The target is a Rieske (2Fe-2S) protein from Acinetobacter. The site is made mostly of loops, with a small contribution from strands, and mixes charged and polar side chains with hydrophobic ones.

Target sequence: MQAHSLISWSSLKPLQPAYALAVNVDLMVLRLEDDDAEQVVVMYGRCQHRGALMADAHIQGDKIVCGLHGSHYIYKTGINPRYLNKNLQKFKAWGRERSGFCRFRRN

The starting binder is a nanobody (VHH) of 116 residues: EVQLQASGGGLVQAGGSLRLSCAASRSIDDLNTMGWYRQAPGKQRELVASISSSGGTHYPDSVKGRFAISRDNAENTVYLQMNSLKPEDTAVYYCNTLLWNARQFWGQGTQVTVSS

Computed backbone of the complex, before any changes:
């Protein structure tokens, strides 16, 4: 259950998806607004439709939208509201502003 | 393994309200997300509400402003408050959880019928 450092906290801009690679897994890292109770979301970084990088996606409301074919997911949960079996895994994650890193725990 | 027990369905007049409950067999603090889906005859099952582990909620436009999802961690229960019900809301309602490892578990459905 070891936590892993992913990316510098200062490199993250709110609601701008970022890429990280950890434990041989492509990840999407999304820093949330400072007034959000959840600091950061980390999810599996490949869209279920043809594997496009989710770090290249854009945010629209409460969803992250894959640019290749418009697949969308609720970014706080990983749920694909259109297709029940196409969810993206979300990982426990947190930021440490004073230490400078975003961290996550796999499983 | 998570077992989910949905309850609270019934027959209600249009404009009325119902509150659905979904009891989980393990602490909902350990779950990634809980959600409610519905399926009308001849239609695909669709998401109507979700709540993340941090309390963030999501609703499709068809129910936004009328339905409210909430959680009670002490009772391991998630609720769906449904207000201003319409005949189009008639469906079997299912609760669902998504674990941190992305595995999905479903409850049995509860029927909601809205008469005009």
């Amino acid at each position: 259950m070891q936590a892993h450092s992913l990316i510098s906290w200062s490199s993250l801009k709110p609601l701008q998806p970022a890429y990280a690679l950890a434990v041989n897994v492509d990840l999407m890292v999304l820093r949330l607004e400072d007034d959000d109770a959840e600091q950061v979301v980390v999810m599996y970084g490949r869209c279920q439709h043809r594997g496009a990088l989710m770090a290249d996606a854009h945010i629209q409301g409460d969803k992250i939208v894959c640019g290749l074919h418009g697949s969308h997911y609720i970014y706080k949960t990983g749920i694909n509201p259109r297709y029940l079996n196409k969810n993206l895994q979300k990982f426990k994650a947190w930021g440490r502003e004073r230490s400078g890193f975003c961290r996550f725990r796999r499983n | 393994e998570v077992q989910l027990q949905a309850s609270g369905g019934g027959l209600v007049q249009a404009g009325g309200s119902l509150r659905l409950s979904c009891a989980a067999s393990r602490s909902i603090d350990d779950l990634n997300t809980m959600g409610w889906y519905r399926q009308a005859p001849g239609k695909q099952r669709e998401l109507v509400a979700s709540i993340s582990s941090s309390g963030g909620t999501h609703y499709p436009d068809s129910v936004k402003g009328r339905f409210a999802i909430s959680r009670d961690n002490a009772e391991n229960t998630v609720y769906l408050q449904m207000n201003s019900l319409k005949p189009e809301d008639t469906a079997v309602y299912y609760c669902n959880t998504l674990l941190w490892n992305a595995r999905q578990f479903w409850g049995q459905g509860t029927q909601v019928t809205v008469s005009s």

All structures and outcomes here are computed, and none has been tested in the laboratory. Numbering is sequential along each chain and follows no antibody scheme.

The starting design is the first running best. Its framework residues Tyr37, Arg45 and Trp106 gather around target Leu84, and its Leu47 rests on target Pro81. CDR1 meets target Thr77 and Ile79, CDR2 reaches Glu38, Asp62 and Ile74, and CDR3 follows the stretch from Leu84 to Lys92.

Round 1. What does S52Y+Q104L, spanning CDR2 and CDR3, do to the design?

Prediction: It scores far below the running best. Binder Ser52 grazes target Glu38, Lys76 and Thr77, while Gln104 hydrogen-bonds to the backbone of target Leu84. Leucine's side chain cannot make that bond, and tyrosine adds bulk, but the variant has no reliable pose and either edit could be responsible.

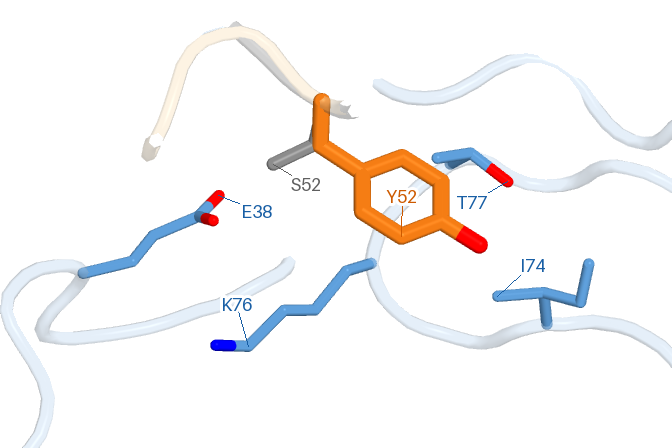
S52Y laid onto the earlier pose near target Glu38, Ile74, Lys76 and Thr77, with the old side chain gray, the new one orange and target residues blue. Only one of the repeated predictions is pictured each time, with dashes for its possible hydrogen bonds; the text follows the consensus of the predictions, so the two can differ.

Round 2. How does S52W fare alone?

Prediction: It underperforms in silico. Serine's light contacts give way to an uncertain placement, suggesting that there is too little room here for an indole ring.

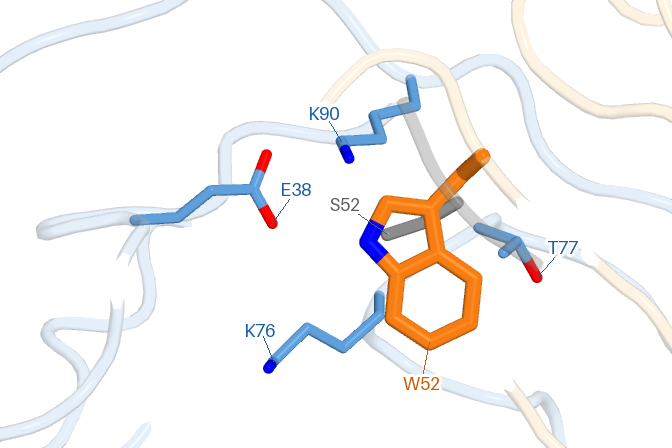
S52W with target Glu38, Lys76, Thr77 and Lys90.

Round 3. What follows from L98Y in CDR3?

Prediction: The edit is predicted to impair binding severely. Binder Leu98 lies against target Asn87, whereas the tyrosine variant cannot be placed with confidence. A longer, rigid side chain may not fit the space that leucine fills.

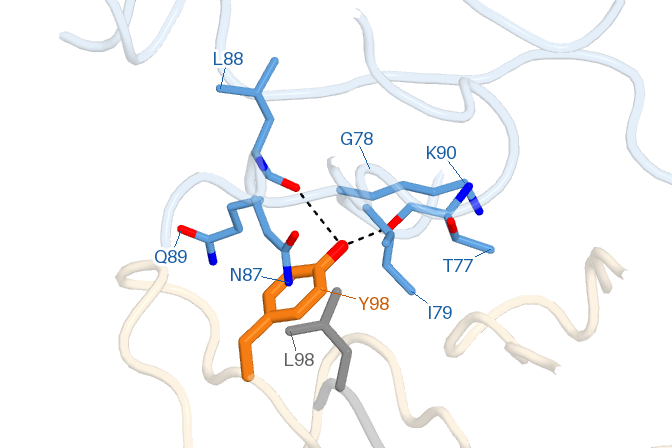
L98Y among target Thr77 to Ile79 and Asn87 to Lys90.

Round 4. And L98Q, at the same position?

Prediction: This also scores far below the running best. Glutamine is flexible and closer to leucine in size, yet no dependable contact replaces the packing on target Asn87. Leucine's shape and nonpolar surface may both matter.

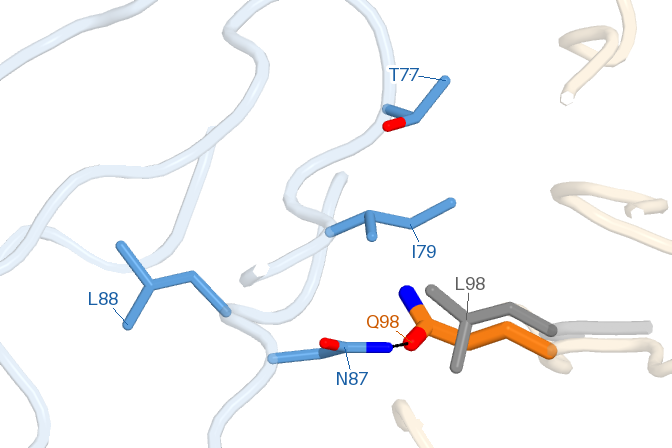
L98Q with target Thr77, Ile79, Asn87 and Leu88.

Round 5. What is the effect of H58V in CDR2?

Prediction: The variant underperforms heavily in silico. Binder His58 hydrogen-bonds to target Asp62 and leans on Ile74. With valine the pose is unresolved, perhaps because a short, branched side chain cannot cover the surface that the ring does.

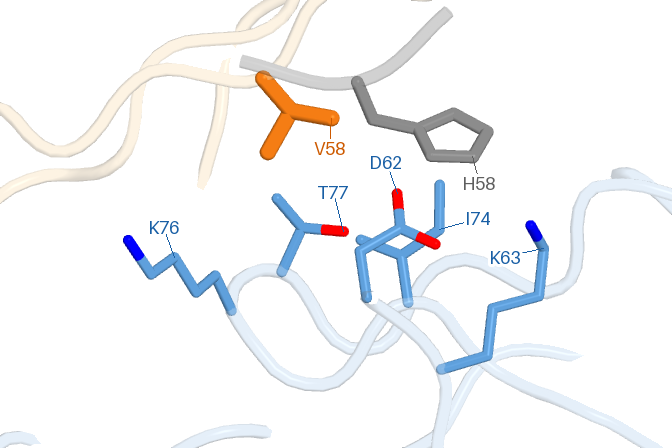
H58V near target Asp62, Lys63 and Ile74.

Round 6. How do the CDR3 edits W100V+Q104K compare?

Prediction: Together they score far below the running best. Binder Trp100 spreads across target Lys90, Phe91 and Lys92 and makes a backbone hydrogen bond to Gln89. Valine offers much less surface, and lysine may not reproduce the bond from Gln104 to target Leu84. No trustworthy pose emerges, and the two effects cannot be separated.

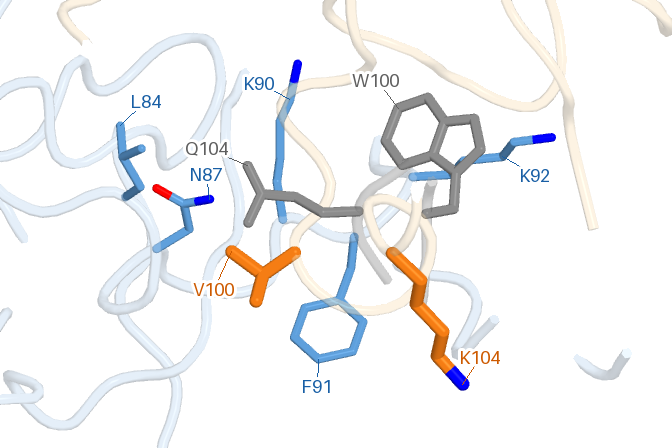
W100V+Q104K laid onto the earlier pose, with target Leu84, Asn87 and Lys90 to Lys92.

Round 7. What happens with H58D?

Prediction: Modelled binding is greatly impaired, and the binder's position becomes uncertain. Aspartate removes the ring that rests on target Ile74 and would bring a negative charge close to target Asp62, both plausible costs.

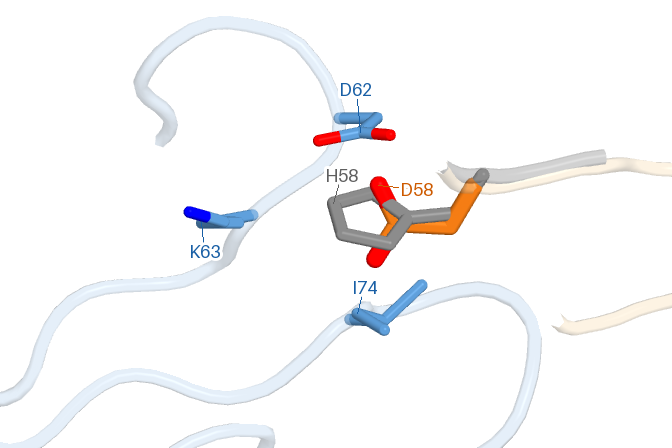
H58D laid onto the earlier pose beside target Asp62, Lys63 and Ile74.

Round 8. How does the design respond to N32S+T33L in CDR1?

Prediction: It scores far lower. Binder Asn32 brushes target Thr77 and Lys90, and Thr33 sits against target Thr77 and Ile79. The variant has no well-defined pose; leucine might crowd this patch, or serine might be too short to stand in for asparagine.

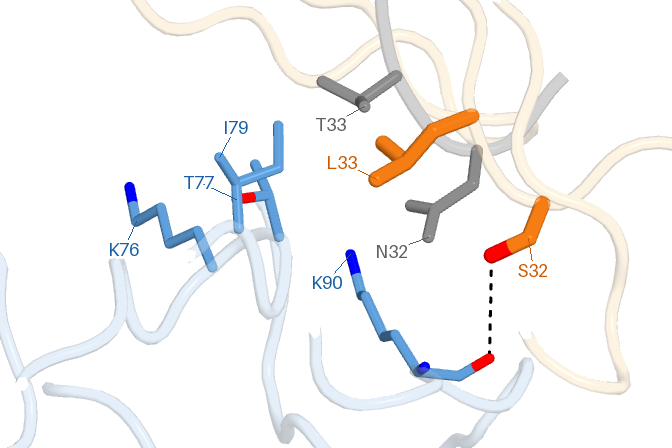
N32S+T33L with target Lys76, Thr77, Ile79 and Lys90.

Round 9. What comes of N101G in CDR3?

Prediction: It underperforms by a wide margin in silico. Binder Asn101 only skims target Gln89, so the contacts do not explain why the variant lacks a reliable pose. Glycine's flexibility could loosen the loop that presents Trp100.

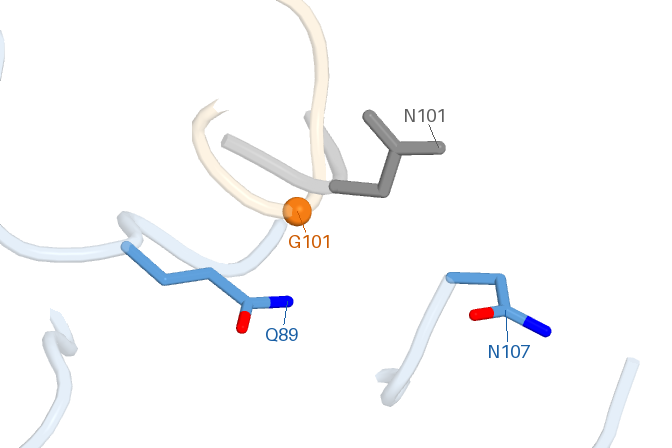
N101G with target Gln89 and Asn107.

Round 10. What does S52Y do without Q104L?

Prediction: It still scores far below the running best, so the tyrosine alone is enough for a large loss. As with tryptophan, no convincing pose is found, and the space beside target Glu38, Lys76 and Thr77 seems to suit a small residue.

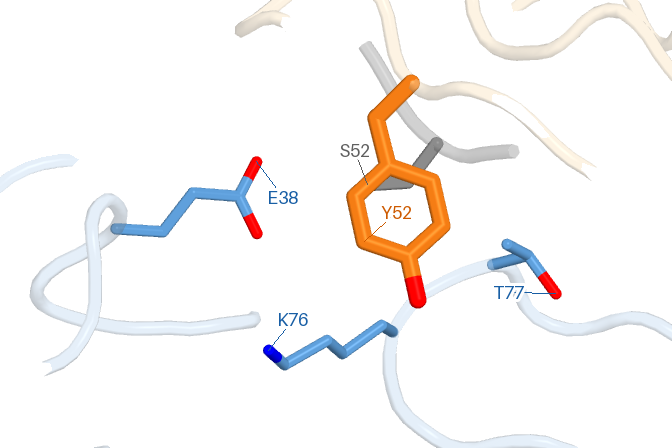
S52Y beside target Glu38, Lys76 and Thr77.

Round 11. Where does H58R stand?

Prediction: Arginine is predicted to impair binding sharply. It could in principle pair with target Asp62, but the model settles on no firm arrangement. Since valine, aspartate and arginine all lose ground, histidine's flat shape may count for more than charge.

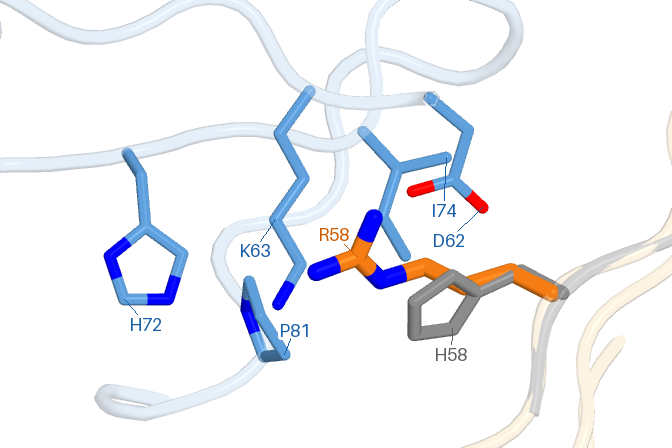
H58R laid onto the earlier pose near target Asp62, Lys63, Ile74 and Pro81.

Round 12. What about N32R in CDR1?

Prediction: The variant scores far below the running best, which remains the starting design. Asparagine's slight contacts with target Thr77 and Lys90 have no clear replacement. A long, positive side chain may be crowded here or repelled by that lysine.

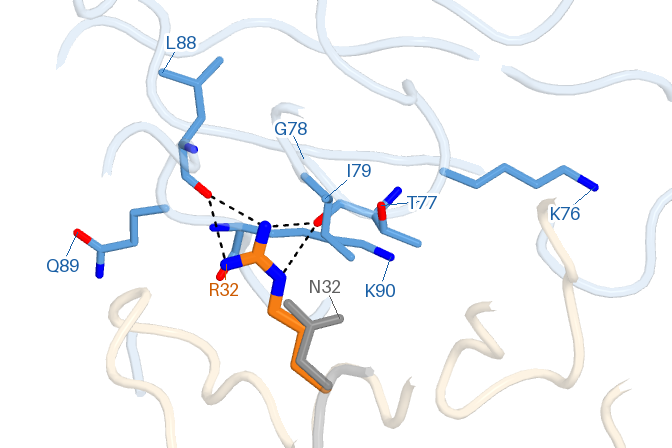
N32R among target Lys76 to Ile79 and Leu88 to Lys90.

Round 13. How does G56S in CDR2 fare?

Prediction: It is predicted to improve binding, and the variant becomes the running best. Binder Gly56 has no lasting contact with the target, whereas serine hydrogen-bonds to target Lys76 and packs against it. A small hydroxyl side chain appears to reach this polar partner without crowding it.

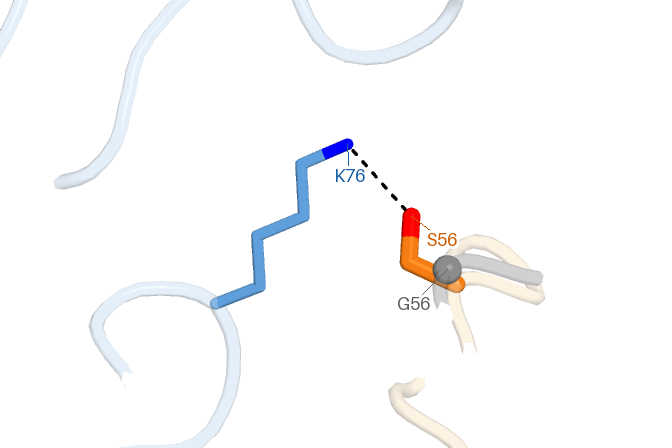
G56S beside target Lys76.

Round 14. With G56S carried forward, what does S54K in CDR2 do?

Prediction: It scores level with the running best and is not kept. Binder Ser54 both hydrogen-bonds to and rests against target Glu38. Lysine retains only the packing and forms no salt bridge, so the hydrogen bond seems dispensable or its loss is offset by general charge attraction.

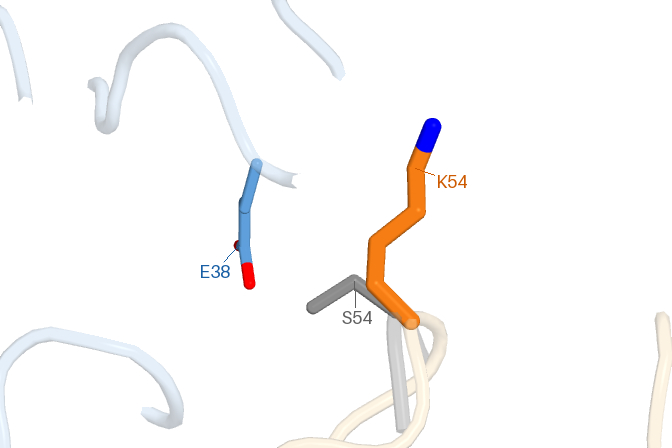
S54K beside target Glu38.

Round 15. What is the result of L98V+N101A in CDR3?

Prediction: The pair strongly underperforms in silico. It shortens the side chains that meet target Asn87 and Gln89, and leaves the pose in doubt. Both positions are sensitive in earlier rounds, so neither edit can be singled out.

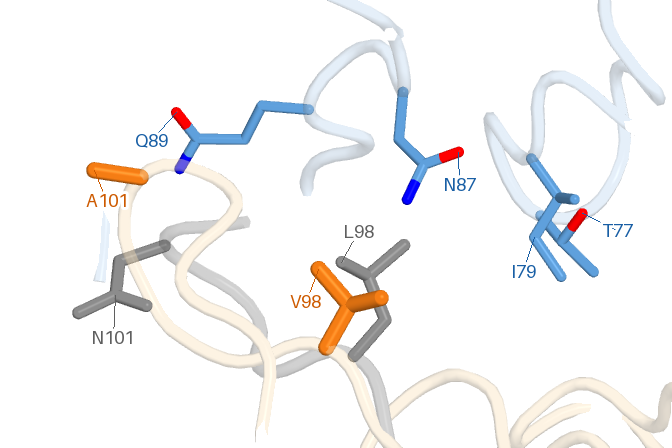
L98V+N101A laid onto the earlier pose, with target Thr77, Ile79, Asn87 and Gln89.

Round 16. What happens with A102N, also in CDR3?

Prediction: It scores above the running best and is kept alongside G56S. Binder Ala102 lies against target Gln89; asparagine preserves that contact and adds a hydrogen bond to the backbone of target Asn87. The amide probably helps by giving the loop's backbone a partner that a methyl group cannot supply.

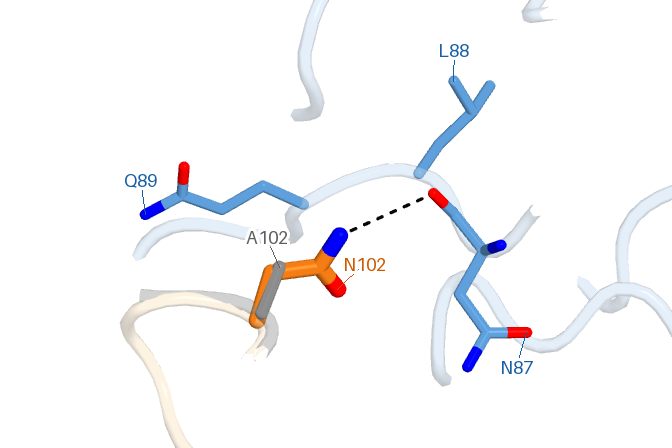
A102N with target Asn87, Leu88 and Gln89.

Round 17. How does T33A+H58Y, across CDR1 and CDR2, compare?

Prediction: The pair outperforms the running best in silico and is kept. Binder Ala33 still touches target Thr77 but gives up Ile79, which binder Leu98 now contacts. Tyr58 loses histidine's bond to target Asp62, keeps Ile74 and extends to Lys63 and Pro81. Elsewhere, binder Asp30 gains a salt bridge with target Lys92, and binder Asn32 settles against target Lys90. A preference for an aromatic ring at position 58 would fit every variant tried there, though neither edit can be credited alone.

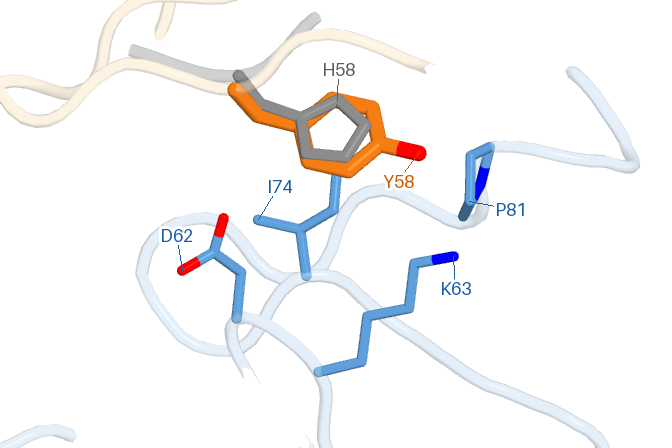
H58Y with target Asp62, Lys63, Ile74 and Pro81.

The overall best design carries T33A+G56S+H58Y+A102N. It scores far above the start, and its interface is predicted with confidence.

Final sequence: EVQLQASGGGLVQAGGSLRLSCAASRSIDDLNAMGWYRQAPGKQRELVASISSSGSTYYPDSVKGRFAISRDNAENTVYLQMNSLKPEDTAVYYCNTLLWNNRQFWGQGTQVTVSS

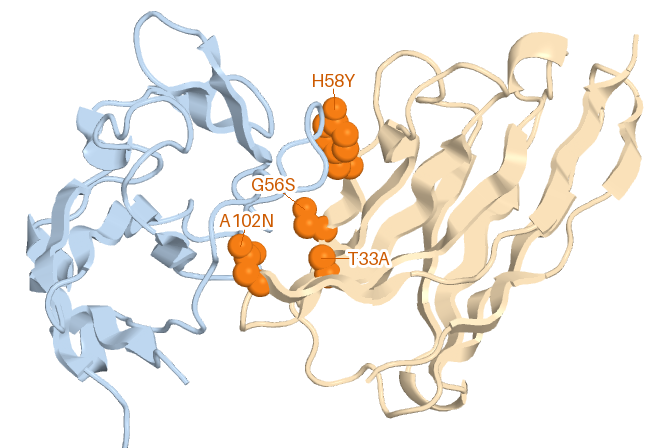
The final complex, with the target pale blue, the binder pale orange and side chains that differ from the start as orange spheres.

Against this target, the predictions favor broad packing supported by compact polar groups. Binder Tyr37, Arg45 and Trp106 surround target Leu84, and Leu47 covers target Pro81, although no round tests these framework positions. In CDR3, Trp100 spans target Lys90 to Lys92, leucine is preferred at 98, where it ends up on target Ile79, and the amides of Asn102 and Gln104 bond to the target backbone at Asn87 and Leu84.

In CDR2, they favor a small residue at 52, an aromatic ring at 58, and serine at 56, which in the final model packs against target Lys76 without its earlier hydrogen bond. Position 54 accepts serine or lysine. In CDR1, Asp30 pairs with target Lys92, Asn32 bonds to the backbone of target Thr77, and alanine suits 33, at least alongside Tyr58.

The predictions disfavor large aromatics at 52, arginine at 32, valine, aspartate or arginine at 58, tyrosine or glutamine at 98, and glycine at 101. Replacing Trp100 or Gln104 is disfavored too, but only on the evidence of paired edits. Light contact is no assurance that a residue is free to change, as binder positions 32, 52 and 101 show.